# Editing a minibinder against a Thermococcaceae HTH-type regulator

The target is an HTH-type transcriptional regulator from Thermococcaceae.

Target sequence: MWMRARTERRKFIEIVERIMVRWGYTATDGKVYAILLLSNRPMTIAELAKETGLSRSSISVALSRLVREYLVTCRREGRTKYFTAVPAFLEKFLRQPRETLEREVRPLEKIVEAMIEKSDDEMRGRLEAILNDLKKLECVLERIIRLEEEESECLTSS

Starting minibinder sequence: PSAGLRELLRELFKLYREARRRGEDAVASLVRVARFYASQARSLEDFMREFRRRFNADIRARPSRAEYEAYERILALAERIAREQ

Backbone model:
Amino acid sequence: MWMRARTERRKFIEIVERIMVRWGYTATDGKVYAILLLSNRPMTIAELAKETGLSRSSISVALSRLVREYLVTCRREGRTKYFTAVPAFLEKFLRQPRETLEREVRPLEKIVEAMIEKSDDEMRGRLEAILNDLKKLECVLERIIRLEEEESECLTSS
Amino acid sequence: PSAGLRELLRELFKLYREARRRGEDAVASLVRVARFYASQARSLEDFMREFRRRFNADIRARPSRAEYEAYERILALAERIAREQ
């Protein structure tokens, strides 16, 4: 039975590592974060190094980024730091749609609109197709982002 | 959790939504961390002690003005709720 839990733990770590890399973190960041998420108590750099087989310096670097990103919190007891992960899967997912909308989609719409004003008939047709696609993406992203604003049952359950 | 902690969690969720609406990602993350500590706390006093300690624990941390202001708002909120309990 606990062998099945070890398999599931390994898979959890692998998948979270993959997710974290997709979010722009390193594989080591992801591994450390996953282990801390599954820990029932705060862990030290030494404990994380022992579990991962990675150097204490590699673990320290990963933890510094994770703390800076508010994915991990730190408590100091004397000379020793203890680390705890804070779940952030929903926030990270919802942040990406917002950044995409605000920093990419909307600016692209403005650029394409300006290009349409300067284009010939053939190019204008292409640019209008691009703009329509961007407008559809904007609509979808706004709905995803609005999940937090509508106090949906998914977000407000305790 | 106590009635006070449940109220704190609800108010922190409102602050989280406000920060997200304003695009203040670091503030939203700080409030998310505060909600996590509140969910683990045994009392409002425990929450305030732990949150203050952990916000200040990394001496290399350089919180922005907005983060520090949010930190103060979170503690003031918890203090107000504690007085009302």

All structures and binding effects here come from computation, not experiment.

Step 1. Predicted affinity after R54N stands about level with that of the starting design, which remains the working design. On binder helix 3, R54 hydrogen-bonds to target T73 and lies against target R75, another positive charge. N54 instead rests on T73 and bonds to the backbone of target C74, while binder R20 loses a backbone hydrogen bond to target R98. The gains and losses may cancel.

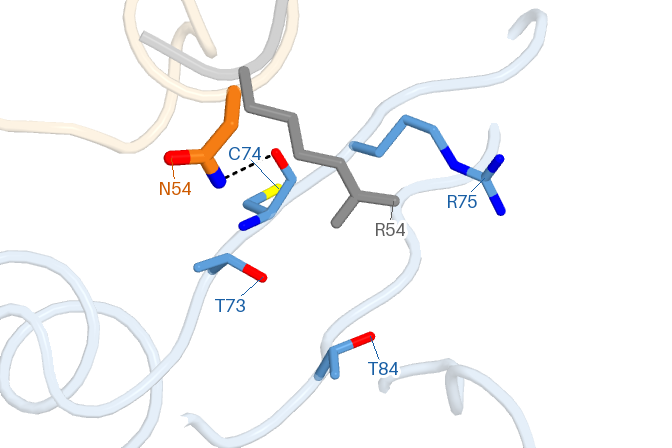
R54N beside target T73, C74, R75 and T84, with the old side chain gray, the new one orange and target residues blue. Dashes in these pictures mark polar contacts in a single prediction; only those that persist from model to model count as bonds in the text.

Step 2. Modelled binding strength for the R21H variant seems level with the working design. R21, on binder helix 1, only grazes target R98 and E149. Histidine gains a hydrogen bond to E149, but binder E50 loses its salt bridge to target R75. The edit is set aside.

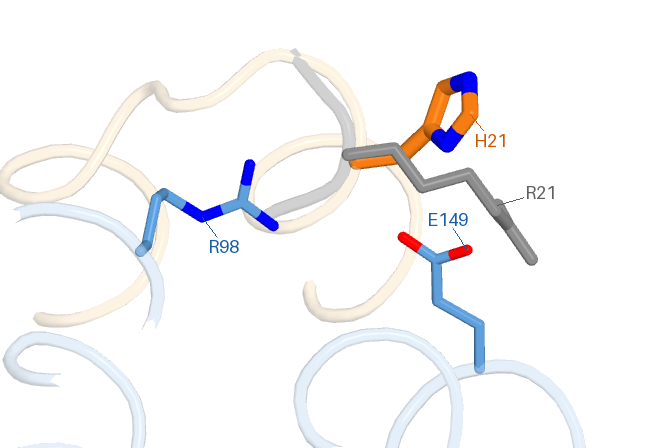
R21H with target R98 and E149.

Step 3. Under R32A, predicted affinity for the target goes down. From binder helix 2, R32 forms a salt bridge with target E91, leans on target A88 and hydrogen-bonds to the backbone of target Y70. An alanine side chain can make neither polar link, which probably explains the drop, though the variant cannot be placed reliably on the target. R32 stays.

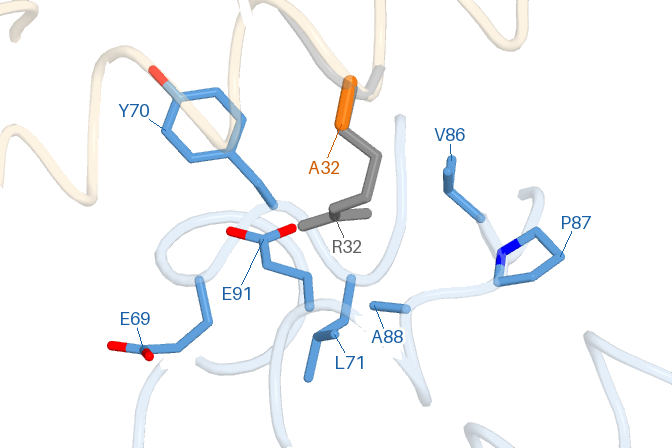
R32A laid onto the earlier design's pose, near target Y70, A88 and E91.

Step 4. The edit is S29W, and the computed verdict is destabilizing for binding. On binder helix 2, S29 sits against target Y70 and hydrogen-bonds to target E91 and R95. No dependable bound structure emerges with tryptophan, but its large ring plausibly crowds a spot suited to a small hydroxyl group. Serine stays.

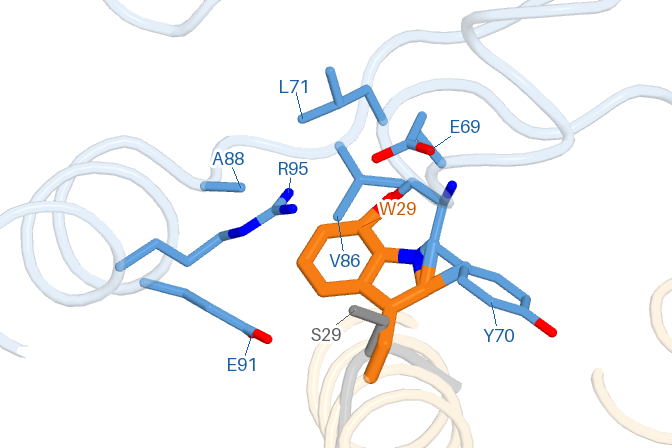
S29W among target Y70, E91 and R95.

Step 5. If R32P goes ahead, the working design is expected to remain the better binder, so the edit is dropped. Like alanine, proline gives up the arginine's links to target Y70 and E91 and leaves the binding arrangement uncertain. It may also distort binder helix 2, although losing the arginine could account for both results.

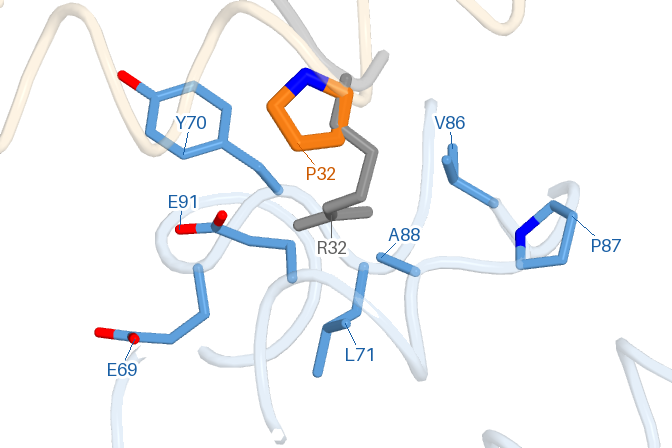
R32P near target Y70, A88 and E91.

Step 6. Predicted affinity after R53E stands above that of the working design, and the edit is carried forward. R53, on binder helix 3, presses its positive charge against target R75. Glutamate only brushes target R75 and R76, so the benefit likely comes from replacing repulsion with attraction near these two arginines, even without close packing.

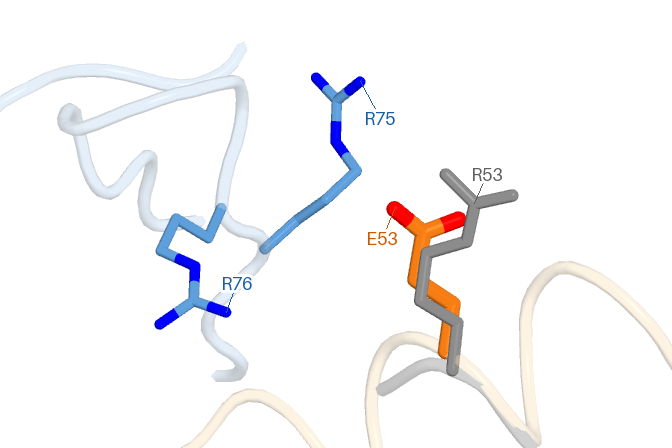
R53E with target R75 and R76.

Step 7. Modelled binding strength for the F55V variant seems higher than for the working design, so it too is kept. Neither residue at this position on binder helix 3 keeps a steady contact with the target. Its neighbor R54, however, gains packing against target T73 and a hydrogen bond to target T84. The smaller side chain may act indirectly, by letting the helix settle differently.

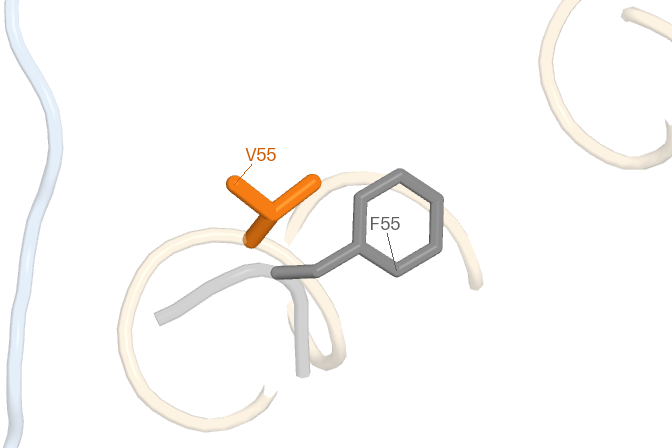
F55V, with no target residue close enough to be drawn.

Step 8. Under A26L, predicted affinity holds steady. A26, on binder helix 2, hardly reaches target Y70, whereas leucine lies against both target E69 and Y70. The added contact brings no clear advantage, and alanine stays.

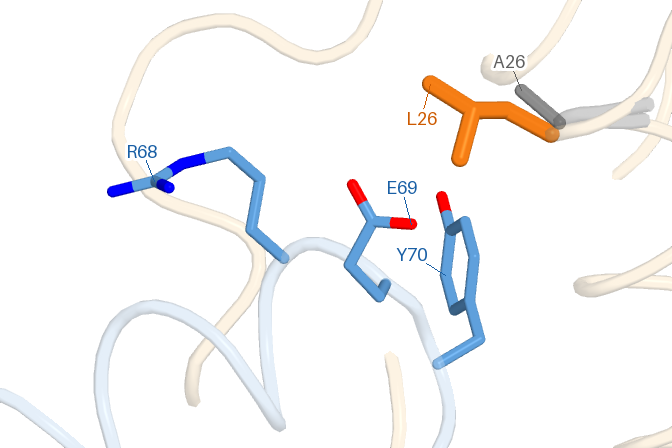
A26L with target R68, E69 and Y70.

Step 9. For A26K, the computed verdict is neutral for binding. Going well beyond alanine's reach, lysine forms a salt bridge with target E69, bonds to the backbone of target R68 and rests on target Y70. Binder D25 meanwhile loses a backbone hydrogen bond to target R95. That loss, or the cost of pinning down a flexible side chain, may offset the gains. The edit is not kept.

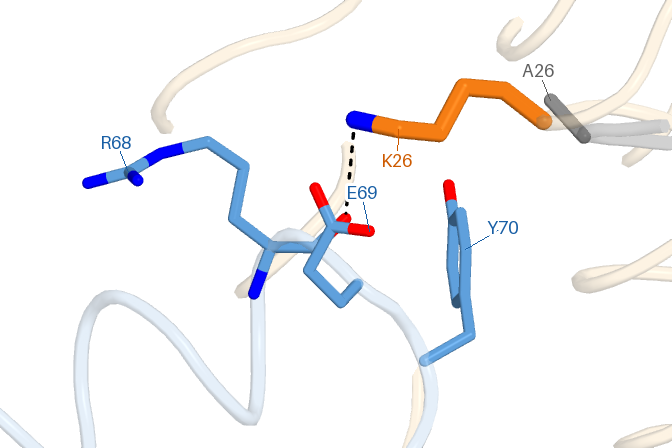
A26K with target R68, E69 and Y70.

Step 10. If S29K goes ahead, the working design is predicted to be the better binder by far. Lysine keeps contact with target Y70 and pairs with target E69, but it forfeits serine's hydrogen bonds to target E91 and R95 and approaches the positive target K92. Binder R20 and D25 also lose contacts around target L94 and R95. As with tryptophan, a large side chain seems to disrupt this network, so S29 stays.

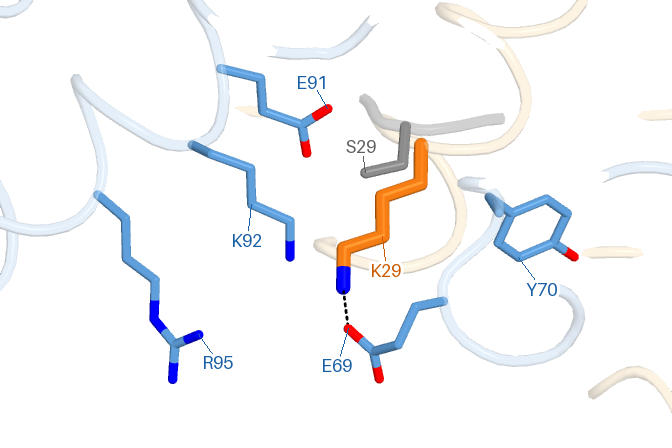
S29K among target E69, Y70, E91, K92 and R95.

Step 11. Predicted affinity after R21K stands level with that of the working design. Lysine settles against target E149, which the arginine only skims, and binder R17 gains contact with target E151. The charge is unchanged and the extra packing appears to matter little, so R21 stays.

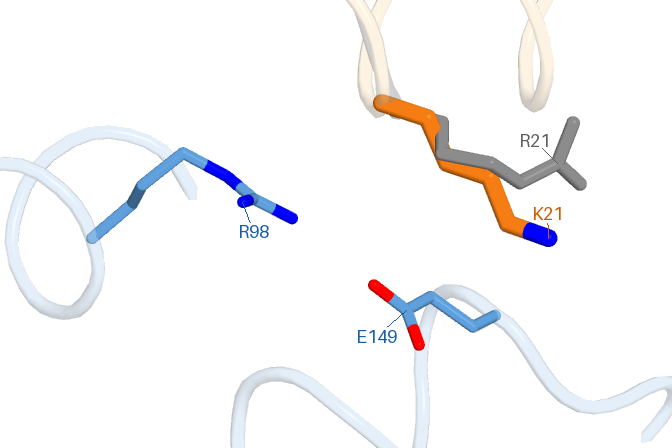
R21K with target R98 and E149.

Step 12. Modelled binding strength for the R21I variant seems level with the working design, which again stands. Isoleucine also makes fuller contact with target E149 than arginine does. With histidine, lysine and isoleucine all faring alike, binder position 21 looks tolerant of quite different chemistry.

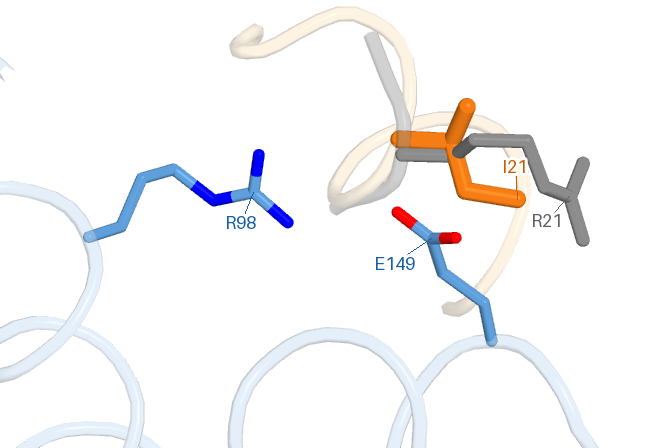
R21I with target R98 and E149.

Step 13. Under E67T, predicted affinity goes down sharply. E67 reaches from binder helix 4 to lie against target Y70 and hydrogen-bond to it. The shorter threonine scarcely meets that tyrosine, and binder R20 loses its packing against target R95. Glutamate's length and its ability to accept a hydrogen bond probably both matter, and it stays.

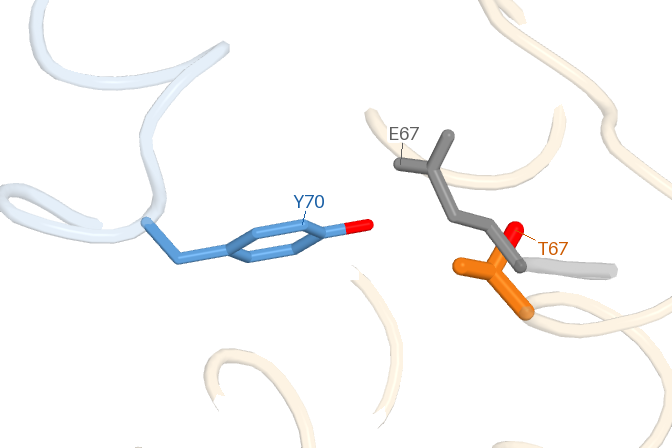
E67T with target Y70.

Step 14. The edit is R62Q, and the computed verdict is strongly destabilizing for binding. From a binder loop, R62 hydrogen-bonds to the backbone of target V67 and R68 and lies along target R68 and Y70. Glutamine holds none of these contacts. Binder E53 also loses a salt bridge to target R75, and binder R54 loses contacts with target R75 and T84, while new packing by binder R21 and F36 fails to compensate. The arginine may anchor this whole side of the interface, and it stays.

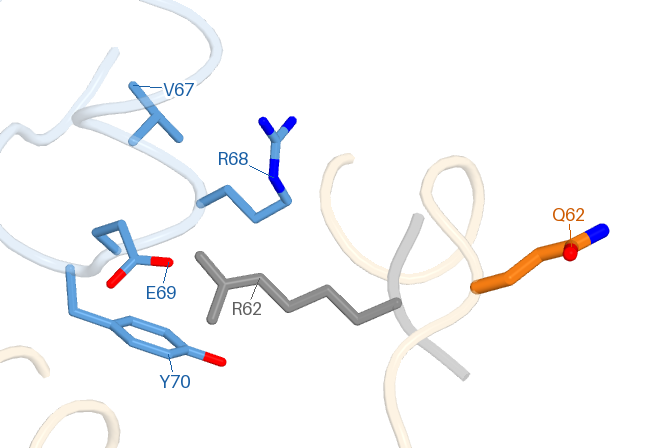
R62Q with target V67, R68, E69 and Y70.

Step 15. If R54N goes ahead now, the working design is expected to be outperformed, and the edit is adopted. Binder R54 touches target T73 and bonds to target T84, but sits close to the like charge of target R75. N54 rests on R75 without that repulsion and makes a backbone-to-backbone hydrogen bond with target C74, while binder I59 gains contact with target Y70. The same edit is neutral in step 1, so its value seems to depend on R53E, F55V or both.

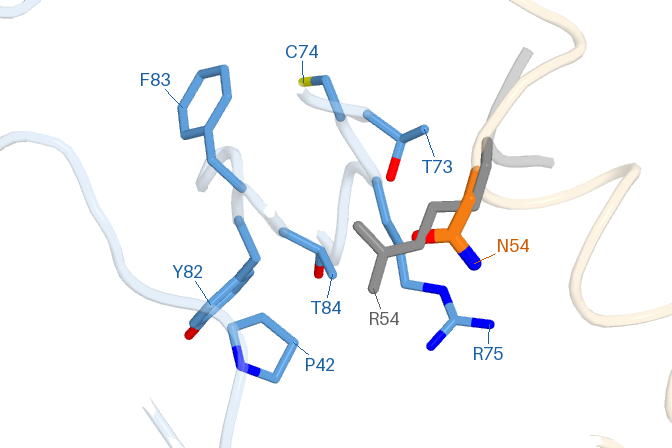
R54N near target T73, C74, R75 and T84.

Step 16. Predicted affinity after R52Q stands level with that of the working design, so R52 stays. Neither side chain at this position on binder helix 3 steadily engages the target. The backbone bond between binder N54 and target C74 disappears at no clear cost, which suggests that it does not by itself explain the previous gain.

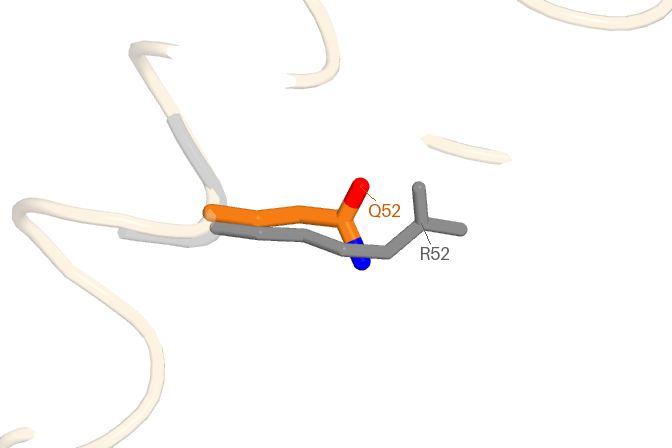
R52Q, with no target residue close enough to be drawn.

Step 17. Modelled binding strength for A26L, tried on this newer background, seems level with the working design. Leucine again turns a glancing contact with target Y70 into packing, without evident benefit, and the edit is left out.

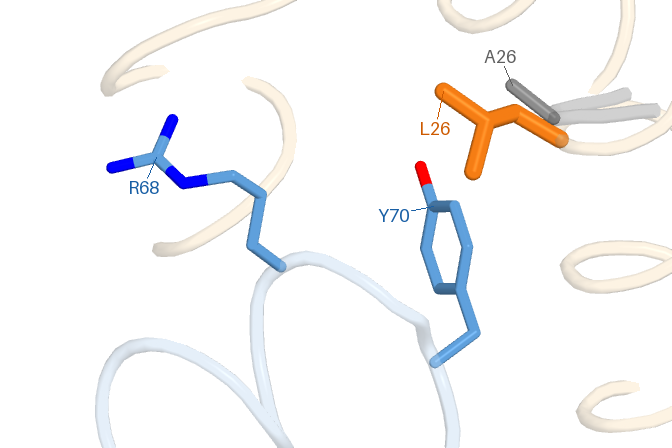
A26L with target R68 and Y70.

The best design of the series comes from step 15. It carries R53E, F55V and R54N, and is predicted to bind far better than the start, with a confidently modelled interface.

Final sequence: PSAGLRELLRELFKLYREARRRGEDAVASLVRVARFYASQARSLEDFMREFRENVNADIRARPSRAEYEAYERILALAERIAREQ

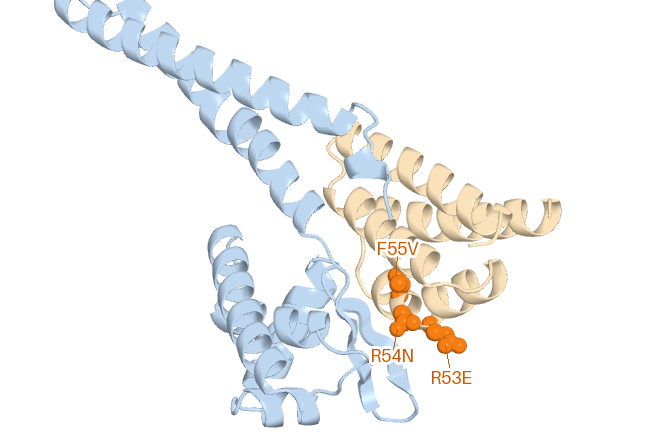
The whole final complex, with the target pale blue, the binder pale orange and the side chains changed by R53E, R54N and F55V as orange spheres.

So what does this target want? The predictions favor a binder that surrounds target Y70 and engages target E91. That means a small hydrogen-bonding serine at binder position 29, arginines at 32 and 62 that can reach the target's backbone, and a glutamate at 67 long enough to bond to the tyrosine. Binder F13, L30, V33 and F36 add hydrophobic packing, and binder R17, R20, Y37 and E50 add polar links, though no edit tests these positions.

Facing target R75, the predictions favor less positive charge on binder helix 3: glutamate at 53 and asparagine at 54, together with a valine at 55 that seems to help indirectly. They disfavor large side chains at 29 and the replacements tried at 32, 62 and 67. Extra contacts from binder positions 21 and 26 bring no clear predicted gain, even when they include a new salt bridge.